# Nanobody design review: Impact N-terminal domain-containing protein

The target is the Impact N-terminal domain-containing protein from Rhodobacterales.

Target sequence (possibly a single domain): MRQLTGIVSDRGSKYAVSGGPAASREEVDAFLKDLKRDKKFAKATHNTWAVLLPDGTPLKGDDGEAGAGMVIVRMLERAELTGQLIVVTRWYGGKHLGGDRFRHVQTCVSEWLDSFAD

Starting nanobody, numbered sequentially along the chain: QVQLVESGGGVVQPGRSLRLSCAASGSNFRIYKMGWYRQAPGKQRELVASIDIILPSINYADSVKGRFTISRDNSKNTMYLQMNSLKPEDTAVYYCYAKVLFISPDGTVEAADYWGQGTQVTVSS

Structure prediction before any mutation:
Amino acid sequence: MRQLTGIVSDRGSKYAVSGGPAASREEVDAFLKDLKRDKKFAKATHNTWAVLLPDGTPLKGDDGEAGAGMVIVRMLERAELTGQLIVVTRWYGGKHLGGDRFRHVQTCVSEWLDSFAD
Amino acid sequence: QVQLVESGGGVVQPGRSLRLSCAASGSNFRIYKMGWYRQAPGKQRELVASIDIILPSINYADSVKGRFTISRDNSKNTMYLQMNSLKPEDTAVYYCYAKVLFISPDGTVEAADYWGQGTQVTVSS
């Protein structure tokens, strides 16, 4: 699991991104369970996730952030990145973000990808 | 591994146009960001134009907006820079740049930055 914390803080909302190998729904579920062993992530407002399976089939979960899973799917499709689950975690800060909530998801995914270029 | 090869540089008069190409080759790679930088003698390398394939977005340096257009041929891993209304200030070595992902059969992700060798553009009367 590769995890970046403190990527975005906006109007009290805070974001993190986590990702790693997953090639089936069973592996997605195991990854999410492992992530949520940390109580901070278990209590997050949203753990939005997506993966492209090795055959290109998308799986996603909004976890209450409507439409956000598809944002991640589209970024994975553009990257042609299969077999990697990405989870964007949001802790709600008391103010609505409107359209910026999707921009922050994009930032998290982009920063996660850039973290491999060392 | 990935190799980036630029072409299309040359010597032109002010007001003329050039089209630069950058061809990427290699095996088992995926480009997620690419662009053009330039370096004039005695100056630092500066961004000219870039494509973020993932967001997606296109970005231009202020000095080239409205004159230069970056584009991409998805089927051939080739990027272009159309440079119109060239000025003496555009004289530089132009470098192709790409951020690339590699995915191993075991699902391991690696990334690397690649640079082309550069192509000279000279705008002179």

All structures and binding outcomes here are computational predictions, with no experimental measurement behind them.

## CDR2 and CDR3 against the target's helices

The first design carries D52P in CDR2 and is far less likely to bind, by the model, than its parent, the starting nanobody. Binder D52 only grazes target S110, yet the mutant cannot be placed reliably on the target. So slight a contact does not explain the loss; proline may distort the backbone leading into the loop.

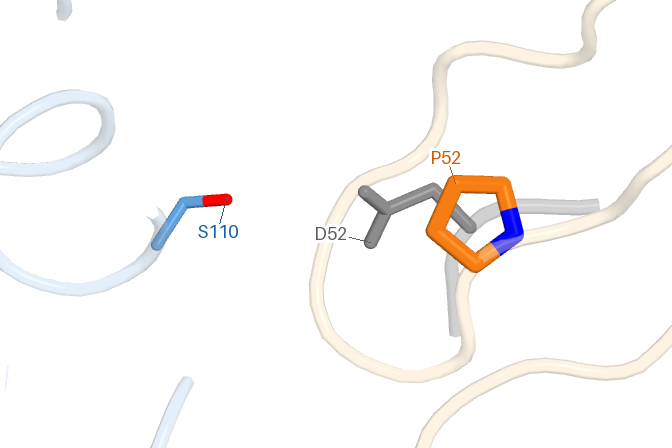
D52P beside target S110, with the old side chain in gray, the new one in orange and the target in blue. In every panel, a dashed line is a polar contact in that particular model; only those that persist from model to model count as bonds in the text.

I54W/V109G makes binding much less likely in the model. In the parent, binder I54 rests against target M75, R78, A79 and L113, with a backbone hydrogen bond to R78, while binder V109 lies on target Q84 and F116. The mutant has no dependable pose. Tryptophan may crowd the first site and glycine may leave a gap at the second, but their effects cannot be separated.

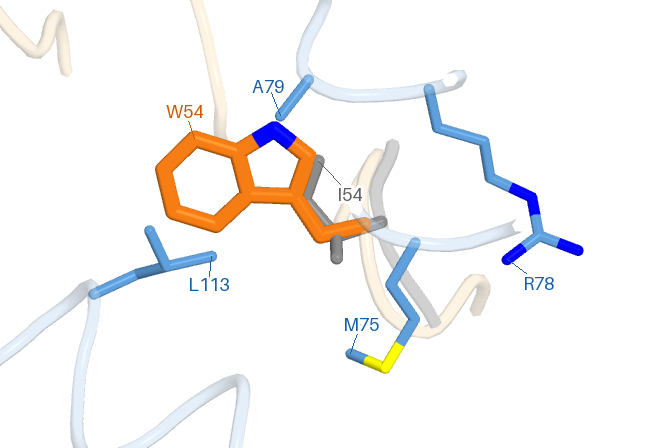
I54W among target M75, R78, A79 and L113.

With V109W/A111H in CDR3, predicted binding is far less likely. Binder V109 and A111 both meet target F116 in the parent, with A111 also against target A117. No convincing complex forms after the swap, perhaps because one or both rings are too large for the space.

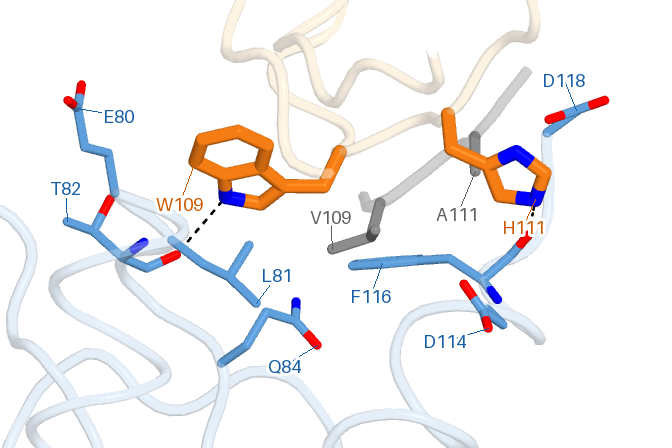
V109W/A111H with target E80, L81, T82, Q84, D114, F116 and D118.

The CDR2 design L55I/P56G is about as likely to bind as the parent, by the model, and is not carried forward. Binder I55 keeps the backbone hydrogen bond to target R78 and the packing against Q106, but loses the backbone bond to Q106. Binder G56 only brushes target R78, where proline packed, while binder I54 gains contact with target S110. These small shifts may offset each other.

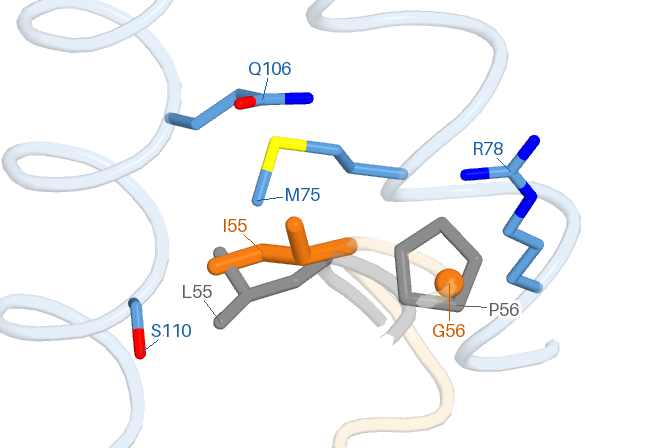
L55I/P56G with target M75, R78, Q106 and S110.

## CDR3 around target L113 and F116

E110Y/A111Y leaves the nanobody much less likely to bind, according to the model. Binder E110 originally just skims target F116, whereas A111 fits against target F116 and A117. The double tyrosine mutant finds no reliable position. Crowding at 111 is a plausible cause, though neither mutation is tested alone.

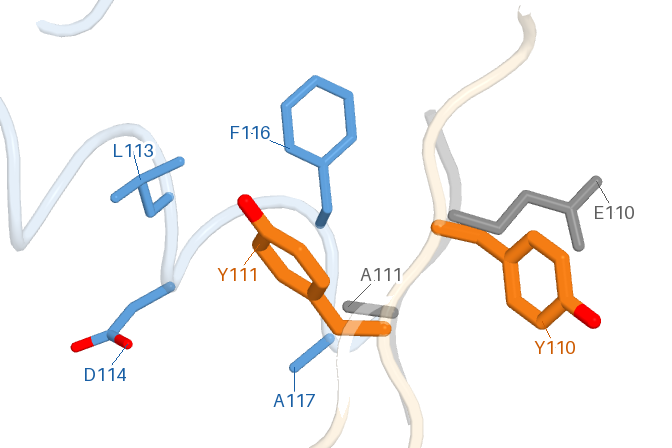
E110Y/A111Y near target L113, D114, F116 and A117.

A111L on its own lowers the modelled likelihood of binding. Leucine retains alanine's contacts with target F116 and A117 and adds D114, and binder R30 gains a salt bridge to target E80. The added contacts do not explain the decline. Together with the histidine and tyrosine designs, it suggests that position 111 sits too close to the helix to take a larger side chain comfortably.

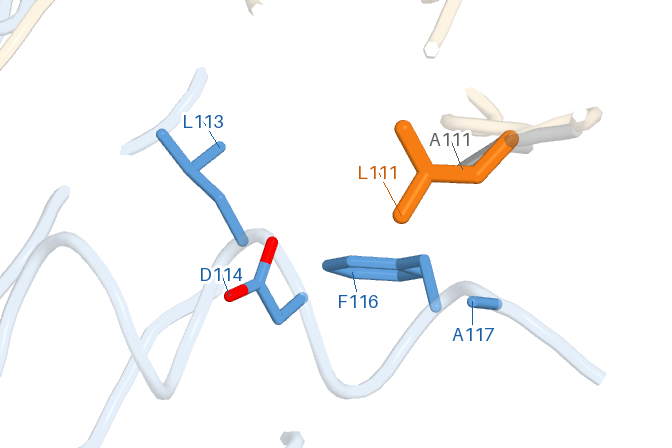
A111L beside target L113, D114, F116 and A117.

The L101E design is, by the model, far less likely to bind. Binder L101 makes a hydrophobic contact with target L113, and the glutamate version yields no trustworthy pose. Burying a carboxylate against leucine would strip away its water without supplying a polar partner, which probably accounts for the result.

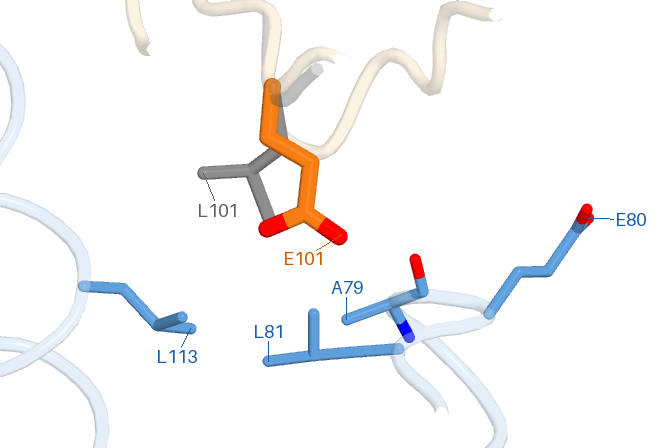
L101E laid onto the parent's pose, with target A79, E80, L81 and L113.

E110V makes the nanobody more likely to bind in the model, and this design becomes the parent. The pose shifts, but valine, like glutamate, hardly reaches target F116, so direct contacts offer no explanation. Removing a charge near a hydrophobic patch may help, as may valine's preference for an extended backbone.

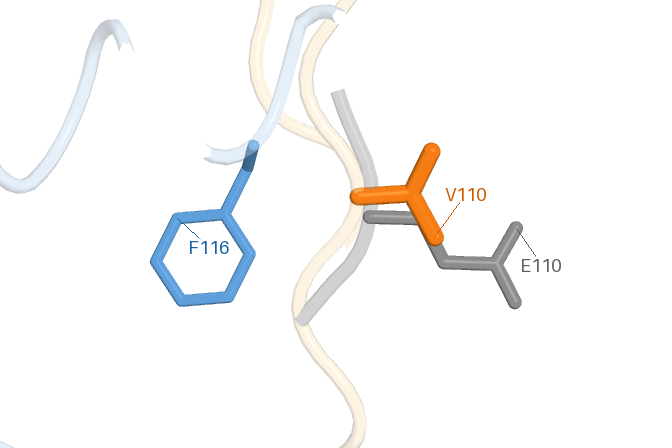
E110V next to target F116.

## The target stretch from R78 to Q84

With I103R in CDR3, the model finds binding less likely than for the E110V parent. Binder I103 lies against target L81; arginine instead hydrogen-bonds to the backbone and side chain of target T82. The pose moves, and binder V109 picks up contact with target L81. The new polar bonds apparently do not repay the loss of isoleucine's hydrophobic fit.

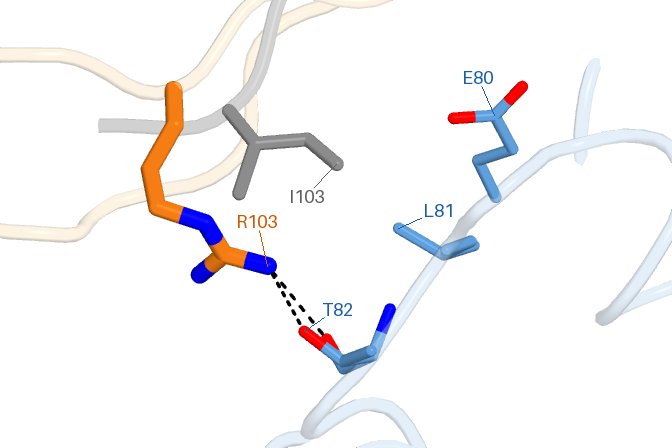
I103R with target E80, L81 and T82.

I53Y in CDR2 reduces the predicted chance of binding. Both side chains make only glancing contact with target R78, leaving the cause unclear. The larger ring might disturb the loop's own shape.

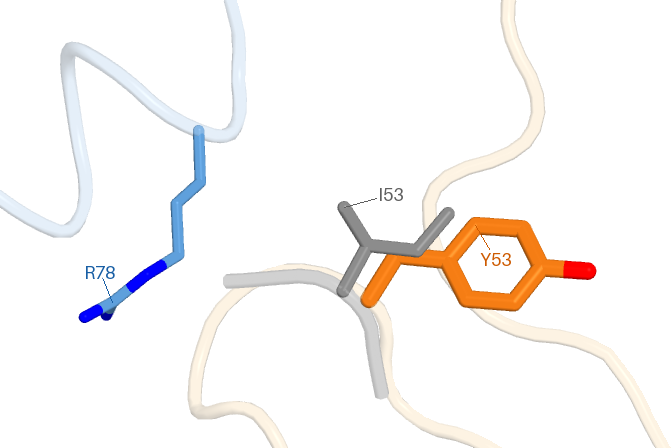
I53Y beside target R78.

For I103Y/G107D, binding is much less likely by the model. The parent sets binder I103 against target L81 and bonds the backbone of binder G107 to target Q84, while the mutant has no credible docked position. Tyrosine may fit poorly, or aspartate may resist a turn that glycine allows; either could be responsible.

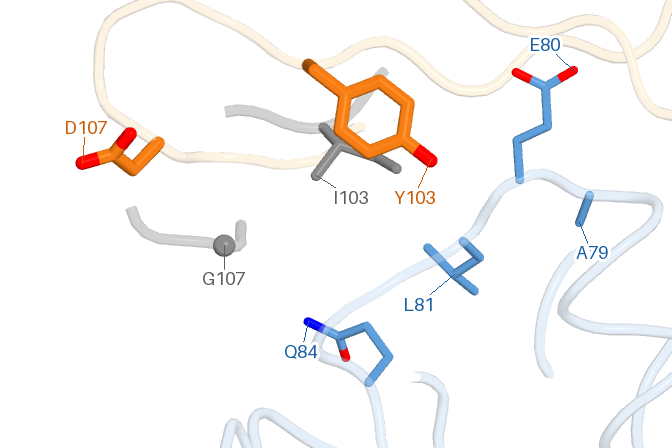
I103Y/G107D superimposed on the parent's pose, with target A79, E80, L81 and Q84.

## The target's Q106 to D114 helix and the CDR3 tip

L55R in CDR2 gives a design that is more likely to bind, by the model, and it becomes the parent, with E110V retained. In a shifted pose, binder R55 preserves leucine's backbone hydrogen bonds to target R78 and Q106 and its packing against Q106, and adds a hydrogen bond to target T107. Arginine seems to suit this polar part of the helix because its long stem can still pack while its tip donates hydrogen bonds.

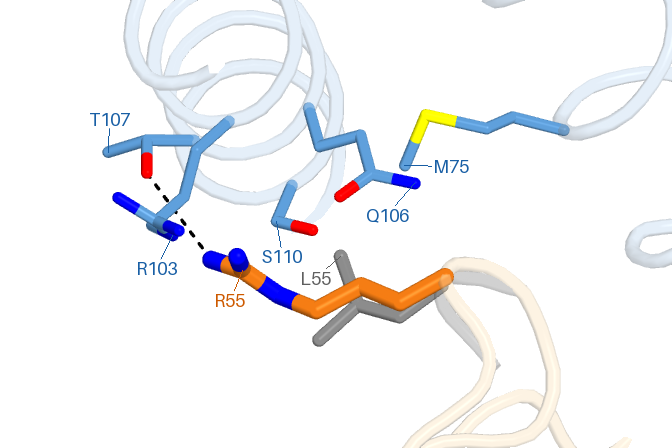
L55R with target M75, R103, Q106, T107 and S110.

Adding P56A/T108W raises the modelled likelihood of binding, and both mutations pass into the parent. Binder T108 has no persistent target contact, whereas W108 spreads across target M1, R2, G20, P21 and F116. Binder A56 rests on target R78 as proline did. Elsewhere, binder I53, I54 and V109 gain packing against target R78, S110 and L81, respectively, while binder R55 loses its backbone bonds to target R78 and Q106. The broad surface covered by tryptophan is an appealing explanation, but no design separates it from the change in CDR2.

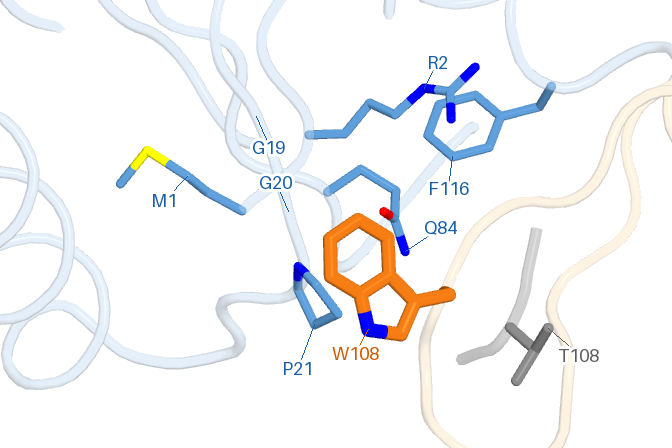
T108W among target M1, R2, G19, G20, P21, Q84 and F116.

The CDR1 mutation Y32L makes predicted binding less likely. Leucine keeps tyrosine's contact with target L113 but cannot form its hydrogen bond to D114. Binder K33 gains a salt bridge to target D114, binder K99 packs against the same residue, and the backbone of binder V109 bonds to target R2. Meanwhile, binder R55 loses a hydrogen bond to target S110, and binder W108 and V109 both come away from target F116. Tyrosine may therefore help hold the wider interface in register.

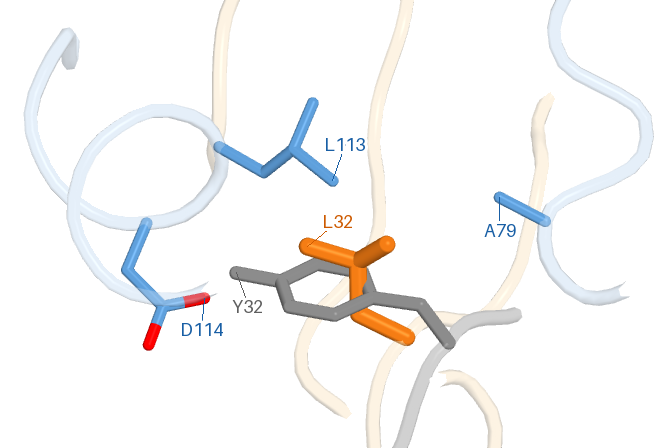
Y32L with target A79, L113 and D114.

With D106Y in CDR3, the nanobody is less likely to bind in the model. Binder D106 lightly brushes target P21, and tyrosine makes no lasting contact at all. Nearby, binder W108 loses target M1, R2 and G20, suggesting that aspartate supports the turn that positions the tryptophan.

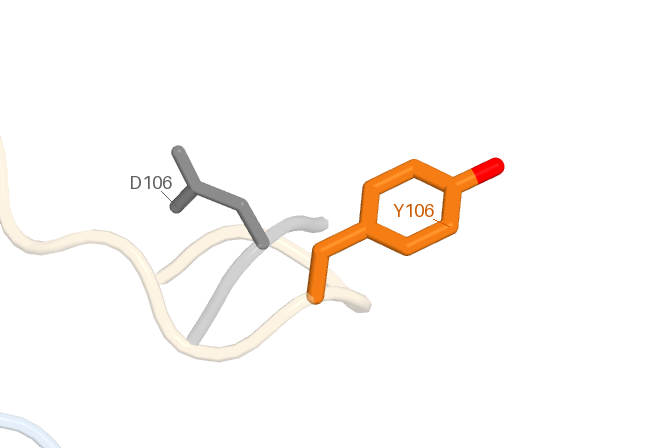
D106Y, with no target residue near enough to be drawn.

## The whole interface

The best design overall is L55R/P56A/T108W/E110V. By the model, it is far more likely to bind than the starting nanobody, and its interface is predicted with confidence.

Final sequence: QVQLVESGGGVVQPGRSLRLSCAASGSNFRIYKMGWYRQAPGKQRELVASIDIIRASINYADSVKGRFTISRDNSKNTMYLQMNSLKPEDTAVYYCYAKVLFISPDGWVVAADYWGQGTQVTVSS

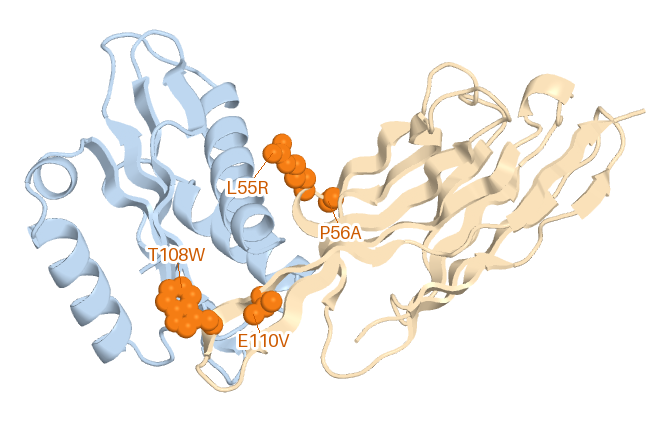
The final complex, with the target in pale blue, the binder in pale orange and the side chains changed from the start as orange spheres.

The predictions favor aliphatic side chains on the target's hydrophobic surface: binder I54 on target M75 and A79, binder L101 on target L81 and L113, binder I103 on target L81, and binder V109 on target L81, W112 and F116. A small A111 suits target F116 and A117, and valine is preferred to glutamate at binder position 110. Binder W108, favored together with A56, extends the contact to the target's N-terminus and the strand at G20 and P21.

Around that surface, the predicted interface uses polar partners: binder Y32 for target D114, binder R55 for target T107 and S110, and the backbone of binder G107 for target Q84. Binder R30 and framework K76 engage target E80, though neither is tested by mutation.

On the binder, the predictions argue against charge at 101 or 103, added bulk at 111, proline at 52, leucine at 32, and tyrosine at 53 or 106. Tryptophan at 54, glycine or tryptophan at 109, and aspartate at 107 are also suspect, but only on the evidence of paired mutations.